Side-chain replacements in an antibody Fv against an MbtH-like protein

Our target is a small MbtH-like domain-containing protein. The site in question spans its strands, neighbouring loops and a stretch of helix.

The target sequence is: MSDSEDSETIFRVVVNHEEQYSIWPATRDLPLGWRAEGTEGTRAACLQHIEKVWTDMRPLSLRQAMDGQGGQ

The starting Fv is: VH: EVQLVQSGAEVKKPGESLKISCKGSGYDVTDDFMGWVRQMPGKGLEWMGFIFPRASRTNYAPSFQGQVTISADKSISTAYLQWSSLKASDTAMYYCARIRLVDARFLLESWGQGTLVTVSS VL: DIQMTQSPSSLSASVGDRVTITCRASQSINNRLAWYQQKPGKAPKLLIYAASSLQSGVPSRFSGSGSGTDFTLTISSLQPEDFATYYCQQNYKFPLTFGQGTKVEIK

In silico complex, binder last:
């Protein structure tokens, strides 16, 4: 739980149905409502991946409602 | 020890600009989100939005989109909340809060002390 | 957006009373519900996360229950330091949203 203890933990990148991202300890069963995205590694590696892929931080349902009116 | 230290109270007139700050210490601010919460006098807590300083990406609650600007300077571990033209209705306490990007929680575990902004004509 | 509705808006109670505050979400949020305590002039303090998990350092007289749309915060025996305003908050998805608050006052 401490930030300093997390630096050596292996994490998985997880994503929910709203395309929101988090990181999750690789040794624990996935939390309800979240799936493995496919990336795992150190905290830093997972955060770097999230930086790369989570480019629109609005939840998917909001994006679809707004972009459906004006297009992608 | 995680600490979020906010800039001091402000007394402003309508139409003036303002930028308030929140400096994080005791953790790497680029690991997490920094969120902002408004509390108008005698009212409840309102989520305004957040920044991911690593990517300089923001997300605003719909009612605050276009009303404020959230930004960060990761080189000094500081997030900002900014108005280009204050209104009397912007009078409120503003809190920053750390949202950890771990454990799929999106929790406001650590909070700044608050910045009181008073806007009066 | 997910709307959170707290009940009651305020209550008066005596030291030692059992206090129950409810929170309803406008859609299912699984267990993604937190409770905060706020005293005047202070930042909110996290009490409970994941509907029922007690934050470190929070007294055991606080408990949370519920899932889906209906949630409850219970204080089993109210103490003088518990007179405060309590907020629920969903953390299921952004934007995060709070209930309107429940003020707990001395009777």
């Amino acid at each position: 739980m401490s930030d300093s203890e997390d630096s050596e933990t292996i994490f998985r990148v997880v994503v929910n149905h709203e395309e929101q991202y988090s990181i999750w300890p690789a040794t624990r069963d996935l939390p309800l409502g979240w799936r493995a995205e496919g990336t795992e590694g150190t905290r830093a590696a997972c955060l770097q991946h999230i930086e790369k892929v989570w480019t629109d931080m609005r939840p998917l349902s909001l994006r679809q409602a707004m972009d459906g009116q004006g297009g992608q | 020890e995680v600490q979020l230290v906010q800039s001091g109270a402000e007394v402003k007139k309508p139409g003036e600009s303002l930028k308030i700050s929140c400096k994080g210490s005791g953790y790497d601010v680029t690991d997490d989100f920094m969120g902002w919460v408004r509390q108008m006098p005698g009212k409840g807590l309102e989520w305004m939005g957040f920044i991911f300083p690593r990517a300089s990406r923001t997300n605003y609650a719909p009612s605050f989109q276009g009303q404020v600007t959230i930004s960060a300077d990761k080189s000094i571990s500081t997030a900002y909340l900014q108005w280009s033209s204050l209104k009397a209705s912007d009078t409120a306490m503003y809190y920053c809060a750390r949202i950890r990007l771990v454990d799929a929680r999106f929790l406001l575990e650590s909070w700044g002390q608050g910045t009181l902004v008073t806007v009066s004509s | 957006d997910i709307q959170m509705t707290q009940s009651p808006s305020s209550l008066s109670a005596s030291v030692g009373d059992r206090v129950t505050i409810t929170c309803r979400a406008s859609q299912s949020i699984n267990n993604r519900l937190a409770w905060y305590q706020q005293k005047p002039g202070k930042a909110p303090k996290l009490l409970i996360y994941a509907a029922s998990s007690l934050q470190s350092g929070v007294p055991s007289r606080f408990s949370g229950s519920g899932s889906g749309t209906d949630f409850t915060l219970t204080i089993s025996s109210l103490q003088p330091e518990d007179f405060a305003t309590y907020y629920c908050q969903q953390n299921y998805k952004f934007p995060l949203t709070f209930g309107q608050g429940t003020k707990v006052e001395i009777k």

Every structure here is modeled, and every verdict on binding is a prediction from those models rather than a measurement. Numbering runs sequentially along each chain, not by an antibody scheme. Antibody residues carry VH or VL; all others are the target's. Each mutant is built on the running best and compared with it.

1. We begin with VH Tyr27→Phe/VH Phe50→Val. VH Tyr27, in CDR-H1, grazes Asp3, while VH Phe50, in CDR-H2, rests against Met57. This mutant gives a predicted loss of affinity. VH Phe27 still grazes Asp3, but the valine hardly reaches Met57, and VH Phe52 loses that methionine too. Valine may be too short here, though the two replacements are not separated.

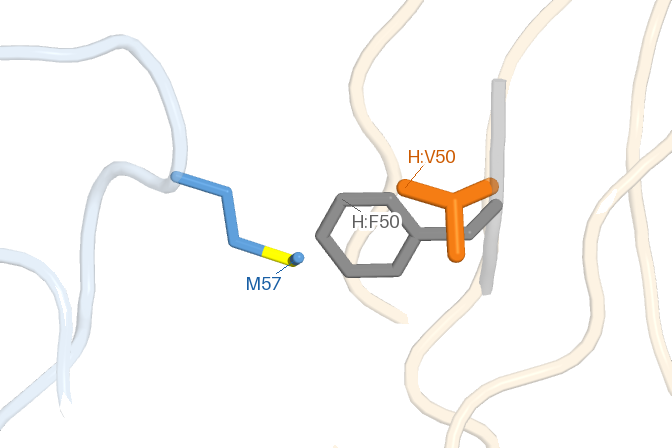
VH Phe50→Val beside the target's Met57, with the old side chain gray, the new one orange and target residues blue. Each close-up shows one of several predicted models, with close polar atoms joined by dashes; the discussion ignores those that don't recur across predictions.

2. Next comes VH Val29→Ile/VL Arg32→Met. The valine, in CDR-H1, has no lasting target contact; the arginine, in CDR-L1, brushes Pro31, Leu32 and Trp34. In this mutant, predicted recognition of the target improves, and it becomes the running best. Neither new residue makes steady contact, but the VL Tyr92 backbone gains a hydrogen bond to Gln20. Removing a charge beside a nonpolar patch may help, although either replacement could be responsible.

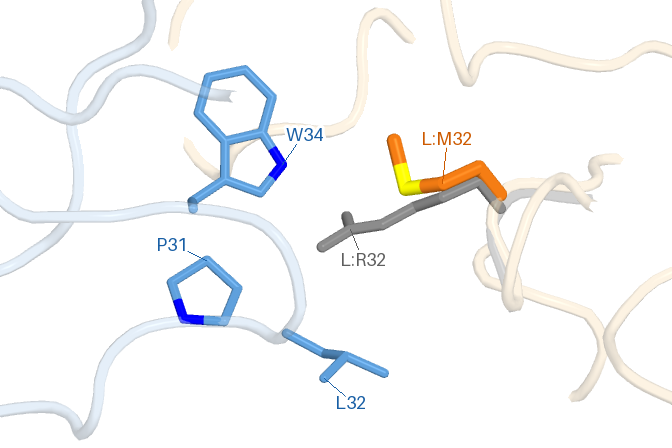
VL Arg32→Met with Pro31, Leu32 and Trp34.

3. Now consider VH Thr30→Asn/VH Asn59→Ser. The CDR-H1 threonine skims Leu47, and the CDR-H2 asparagine hydrogen-bonds to the Met57 backbone. It would seem from the model that this pair leaves affinity much lower. Serine keeps that bond and lies against Met57, while VH Asn30 makes no steady contact and VL Tyr92 loses a hydrogen bond to His17. Such modest changes do not really explain so large a drop.

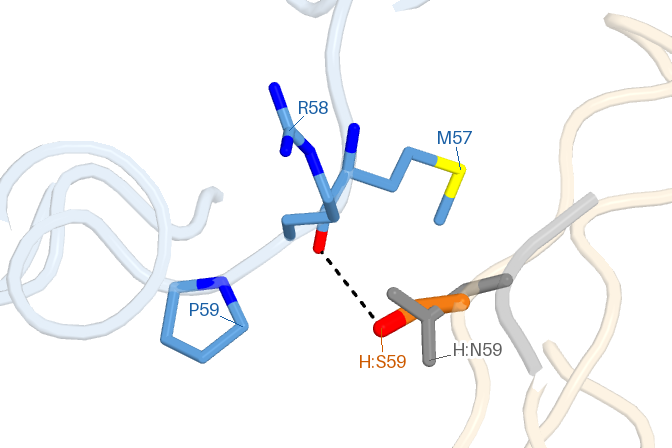
VH Asn59→Ser near Met57, Arg58 and Pro59.

4. VH Ala104→Leu takes us into CDR-H3, where the alanine nestles against Trp24 and Trp34 and its backbone hydrogen-bonds to Ser22. In terms of predicted binding, this is a long step backward. The model finds no reliable placement for the complex, so we cannot read new contacts. Presumably the space by the tryptophans fits a methyl group and little more.

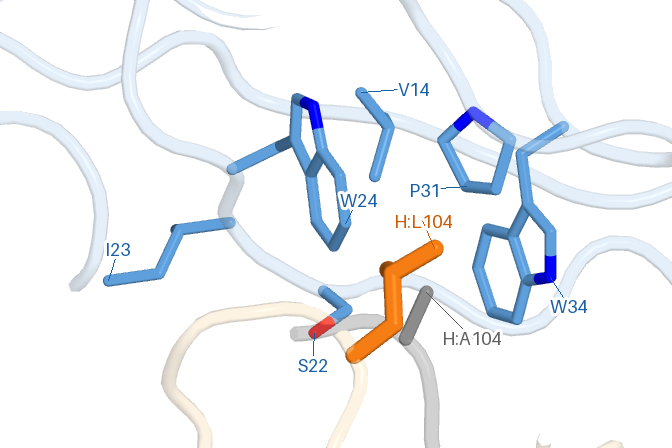
VH Ala104→Leu among Ser22, Trp24 and Trp34.

5. In VH Arg54→Ser, we replace a CDR-H2 arginine that lies along Leu47 and Glu51 on the helix. With serine in place, binding is predicted to be far weaker. Again the model cannot settle on a bound arrangement. Arginine offers a long aliphatic stem for the leucine and a positive tip near the glutamate, and serine probably substitutes for neither.

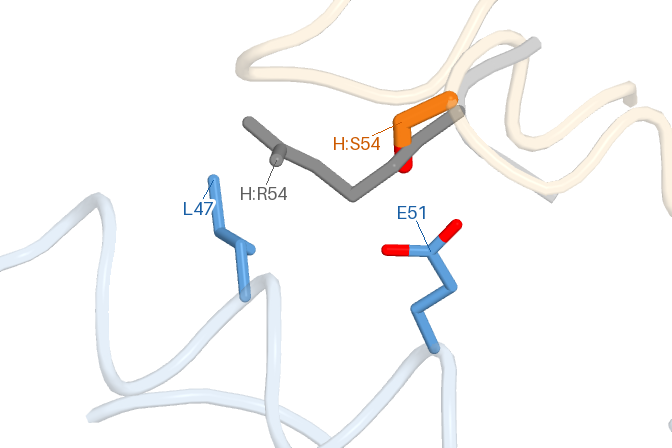
VH Arg54→Ser opposite Leu47 and Glu51.

6. We turn to VH Phe52→Trp/VH Phe106→Tyr. VH Phe52, in CDR-H2, touches Met57, and VH Phe106, in CDR-H3, sits against Gln20 and Trp34. This mutant gives parity in predicted affinity, so the running best stands. Tryptophan extends to Ile50 and Glu51, tyrosine adds a hydrogen bond to the Tyr21 backbone, and VH Arg54 forms a salt bridge with Glu51. However, VH Leu101 loses its backbone bonds to Ser22 and Ile23, so gains and losses may cancel.

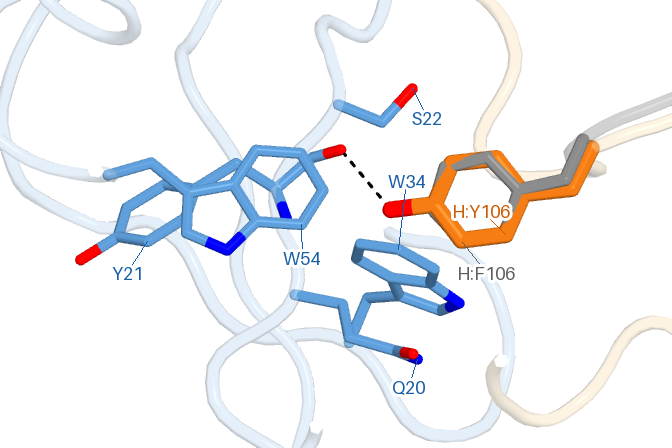
VH Phe106→Tyr with Gln20, Tyr21 and Trp34.

7. VH Arg100→Tyr/VH Arg105→Tyr alters CDR-H3 alone. VH Arg100 hydrogen-bonds to the Met1 backbone and forms salt bridges with Asp3 and Asp6, but sits near the like-charged Arg43; VH Arg105 has no steady partner. In this mutant, predicted recognition is poorer than in the running best. VH Tyr100 merely brushes Arg43, and VH Tyr105 leans on Trp24. One of the rings may fit awkwardly, but we cannot tell which replacement costs more.

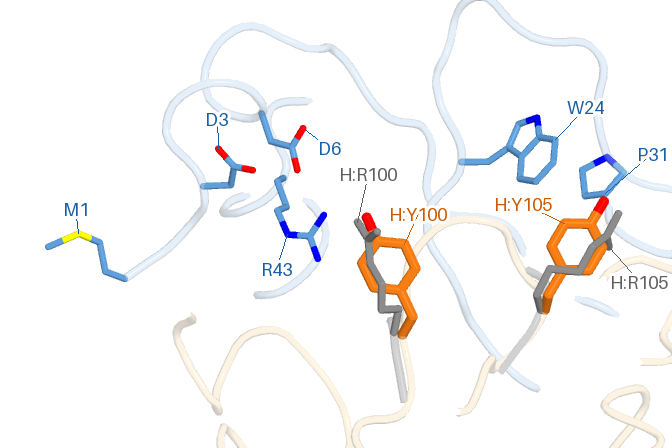
VH Arg100→Tyr/VH Arg105→Tyr with Met1, Asp3, Asp6, Trp24 and Arg43.

8. Take VH Phe106→Arg/VL Met32→Phe. The phenylalanine contacts Gln20 and Trp34, whereas the methionine has no regular partner. It would seem that these replacements leave predicted affinity far lower. Arginine keeps Trp34 and bonds to the Tyr21 backbone but gives up Gln20, while VL Phe32 reaches Trp24 and Pro31. The VH Asp103 salt bridge to Arg28 disappears, as do hydrogen bonds from CDR-L3 to Gln20 and Ser61. A charge in place of the ring is a plausible culprit, though not isolated.

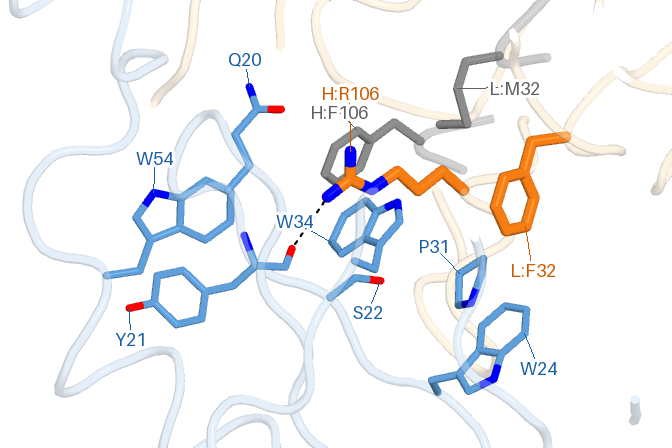
VH Phe106→Arg/VL Met32→Phe with Gln20, Tyr21, Trp24, Pro31 and Trp34.

9. Next is VH Phe33→Leu/VH Arg100→Pro. The CDR-H1 phenylalanine lies against Trp54 and Met57, and the arginine holds the target's N-terminal segment while sitting close to Arg43. In terms of modeled binding, this is an improvement, and we carry both replacements forward. Leucine only grazes Met57, proline makes no steady contact, and VH Arg98 loses its salt bridge to Asp3, while VH Phe52 gains Ile50. The N-terminal salt bridges thus look dispensable. Proline may stiffen CDR-H3 and spare it repulsion from Arg43, but the leucine could equally deserve credit.

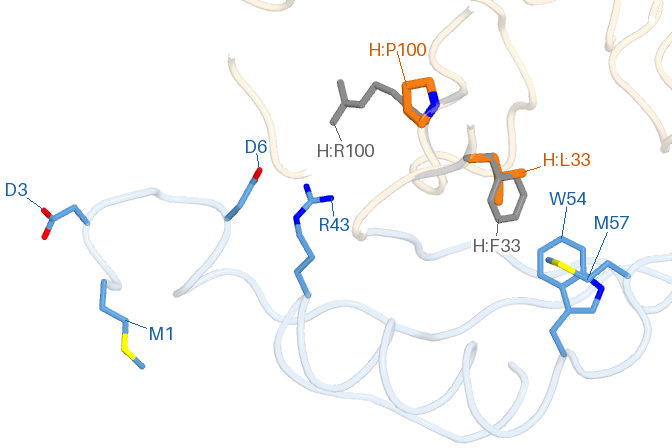
VH Phe33→Leu/VH Arg100→Pro with Met1, Asp3, Asp6, Arg43, Trp54 and Met57.

10. Now we have VH Phe106→Lys/VL Tyr92→Ala. The phenylalanine by now touches Trp54 as well as Gln20 and Trp34, and the tyrosine, in CDR-L3, bonds to Gln20 through its backbone. With these in place, binding is expected to be much weaker. Lysine finds no steady partner, alanine just skims His17, and VH Asp103 loses both Ile23 and Arg28. Removing both rings probably unseats CDR-H3 and CDR-L3 together.

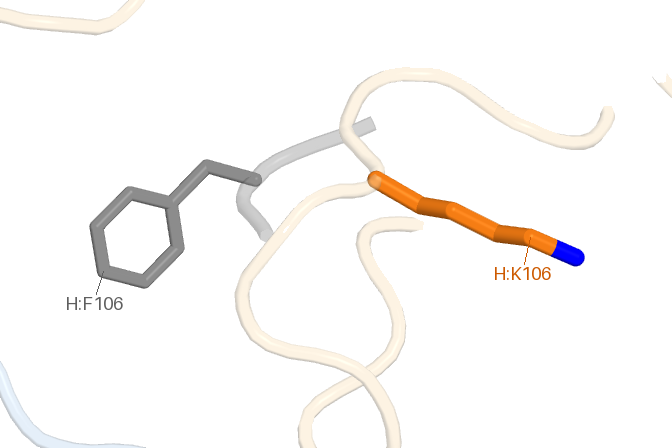
VH Phe106→Lys, with the old binder laid onto the new pose and no target residue close enough to draw.

11. VH Thr58→Ala changes a CDR-H2 residue in only glancing contact with Met57. The mutant gives essentially the same predicted affinity, and we keep the threonine. Alanine makes no steady contact, which suggests that this side chain contributes little to the interface.

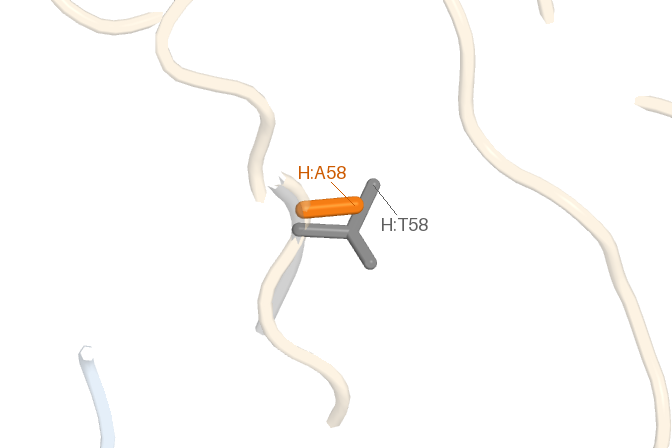
VH Thr58→Ala, with no target residue near enough to be drawn.

12. Consider VH Asn59→Arg/VH Ala104→Pro. The asparagine touches Met57 and bonds to its backbone; the alanine bonds to Ser22 and sits against Trp24 and Trp34. In this mutant, predicted recognition is far poorer. No trustworthy model of the complex emerges. Proline has no backbone NH to donate, and arginine may crowd Met57, so either could be at fault.

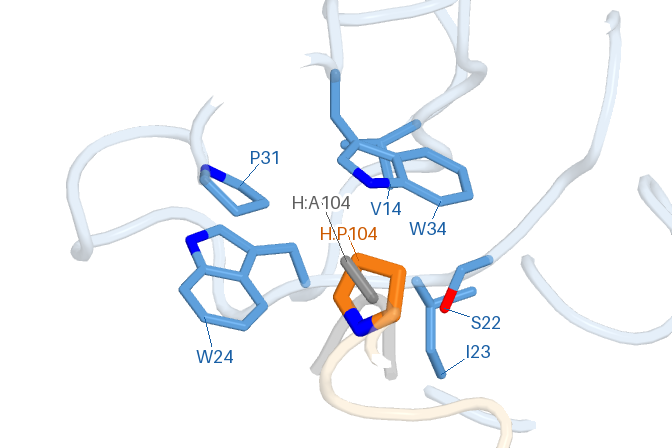
VH Ala104→Pro amid Ser22, Ile23, Trp24 and Trp34.

13. We come to VH Phe106→Arg/VL Lys93→Tyr. The phenylalanine spans Gln20, Trp34 and Trp54, while the CDR-L3 lysine forms a salt bridge with Glu18 and a hydrogen bond with Ser61. It would seem that the pair leaves computed affinity much lower. Arginine retains only Trp34, tyrosine touches Glu18 without either polar bond, and VL Tyr92 loses Gln20. Every mutant with a positive charge at VH 106 has fared badly, which suggests a preference for a ring, although each carries another replacement.

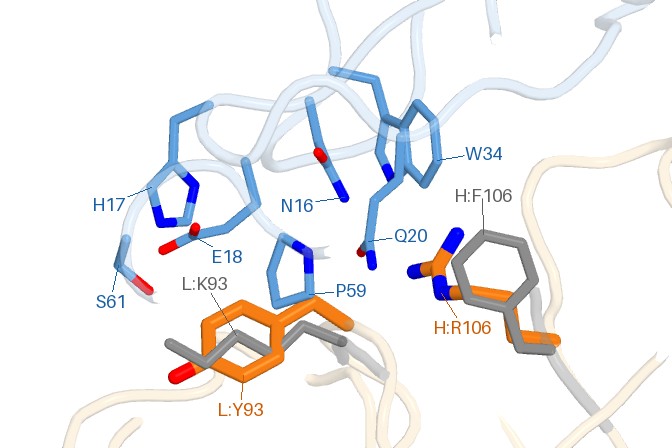
VH Phe106→Arg/VL Lys93→Tyr with Glu18, Gln20, Trp34 and Ser61.

14. VH Phe52→Gly concerns a ring that now lies against Ile50, Glu51 and Met57. In terms of predicted binding, it is a major step backward. Glycine scarcely meets Met57, VH Arg54 leaves Leu47, and VH Arg57 loses its bond to the Trp54 backbone. Salt bridges from VH Asp31 to Arg43 and VH Arg54 to Glu51 appear but do not compensate. The ring likely both fills this nonpolar space and braces its neighbours.

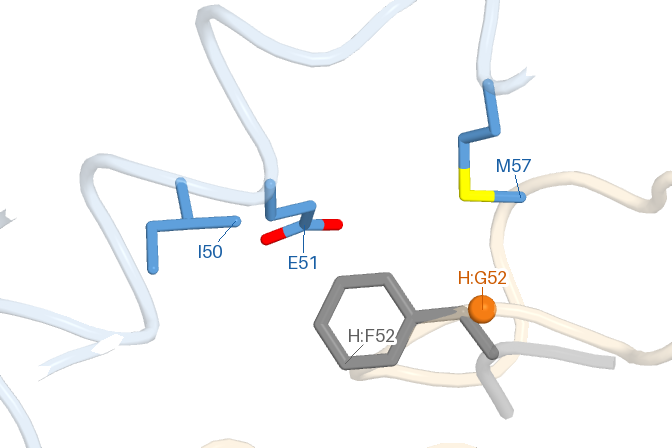
VH Phe52→Gly facing Ile50, Glu51 and Met57.

15. With VH Phe50→Leu, we revisit another CDR-H2 ring resting on Met57. With leucine in place, binding is predicted to be stronger, and this becomes the running best. Leucine keeps Met57, while VH Arg57 settles onto Trp54 and VH Leu101 onto Ser22 and Ile50; VL Asn30 lets go of Leu32. Leucine seems long enough to reach the methionine, unlike valine, yet compact enough to let the surrounding loops close in.

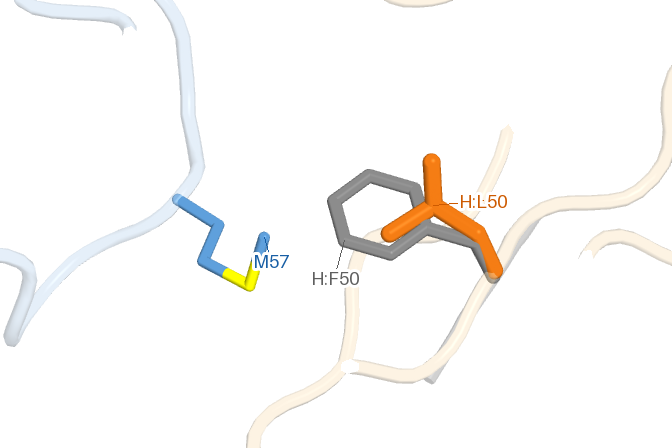
VH Phe50→Leu next to Met57.

16. Now take VH Asp103→Tyr in CDR-H3. The aspartate forms a salt bridge with Arg28, and its backbone pairs with that of Ile23. The mutant gives parity in predicted affinity, so the aspartate stays. Tyrosine preserves the backbone pairing, hydrogen-bonds to Asp3 and lies against Trp24 and Pro25, while VH Val102 picks up Phe11. These contacts apparently make up for the missing salt bridge.

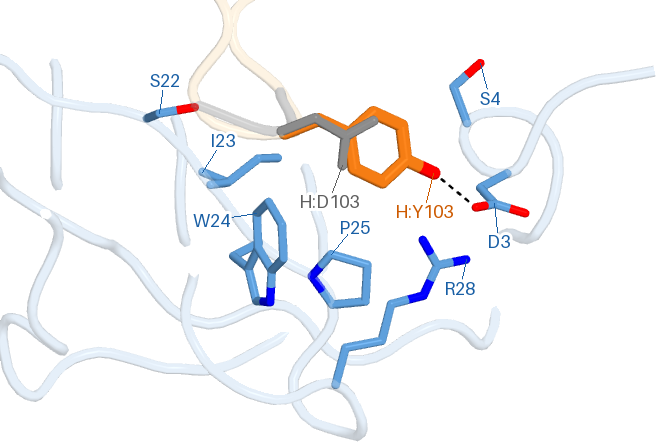
VH Asp103→Tyr with Asp3, Ile23, Trp24, Pro25 and Arg28.

17. In VH Leu33→Met/VH Leu50→Gln, the first leucine grazes Met57 and the second sits firmly against it. In this mutant, predicted recognition is much poorer than in the running best. Methionine reaches Trp54, but glutamine hardly touches Met57. VH Asn59 loses its bond to the Met57 backbone, and CDR-L3 loses contacts with Gln20 and Pro59. A polar amide probably suits this greasy spot badly, though the methionine may share the blame.

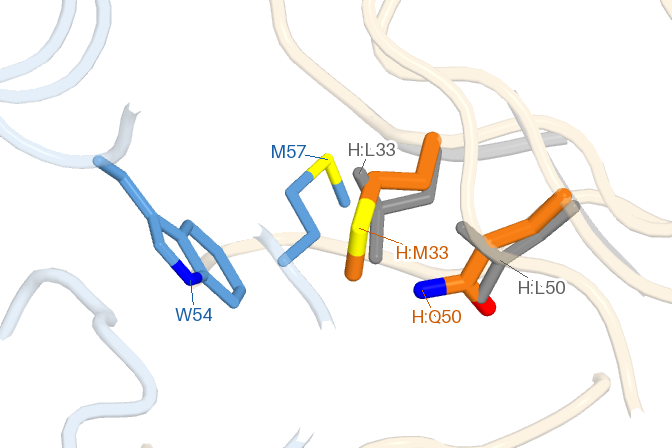
VH Leu33→Met/VH Leu50→Gln beside Trp54 and Met57.

The best design overall is mutant 15, which carries VH Val29→Ile/VH Phe33→Leu/VH Phe50→Leu/VH Arg100→Pro/VL Arg32→Met. Its interface is modeled with confidence, and it is predicted to bind far better than the starting Fv.

Its sequence is: VH: EVQLVQSGAEVKKPGESLKISCKGSGYDITDDLMGWVRQMPGKGLEWMGLIFPRASRTNYAPSFQGQVTISADKSISTAYLQWSSLKASDTAMYYCARIPLVDARFLLESWGQGTLVTVSS VL: DIQMTQSPSSLSASVGDRVTITCRASQSINNMLAWYQQKPGKAPKLLIYAASSLQSGVPSRFSGSGSGTDFTLTISSLQPEDFATYYCQQNYKFPLTFGQGTKVEIK

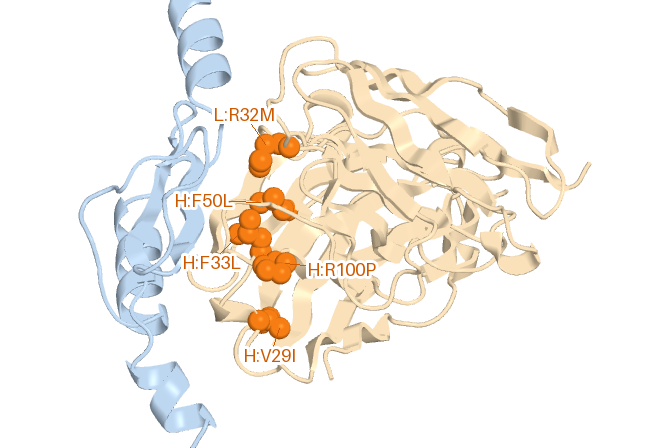
The whole final complex, with the target pale blue, the Fv pale orange and side chains that differ from the start as orange spheres.

So what does this target want? The predictions favor a CDR-H3 whose backbone, at VH Leu101, VH Asp103 and VH Ala104, bonds to the strand at Ser22 and Ile23. They favor alanine at VH 104, against Trp24 and Trp34, and an aromatic ring at VH 106. VH 103 accepts aspartate or tyrosine.

Around Met57 and the helix, they favor a medium-sized nonpolar residue at VH 50, a ring at VH 52 and arginine at VH 54, with VH Arg57 and VH Asn59 bonding to the target's backbone. In CDR-L3, the favored design has VL Tyr92 and VL Phe94 holding Gln20 through their backbones and VL Lys93 paired with Glu18. Salt bridges to the N-terminal segment appear unnecessary.

The predictions argue against bulk at VH 104 and against shrinking VH 52 or VH 54. Less firmly, since these replacements come paired, they disfavor proline at VH 104, positive charge at VH 106, and short or polar side chains at VH 50.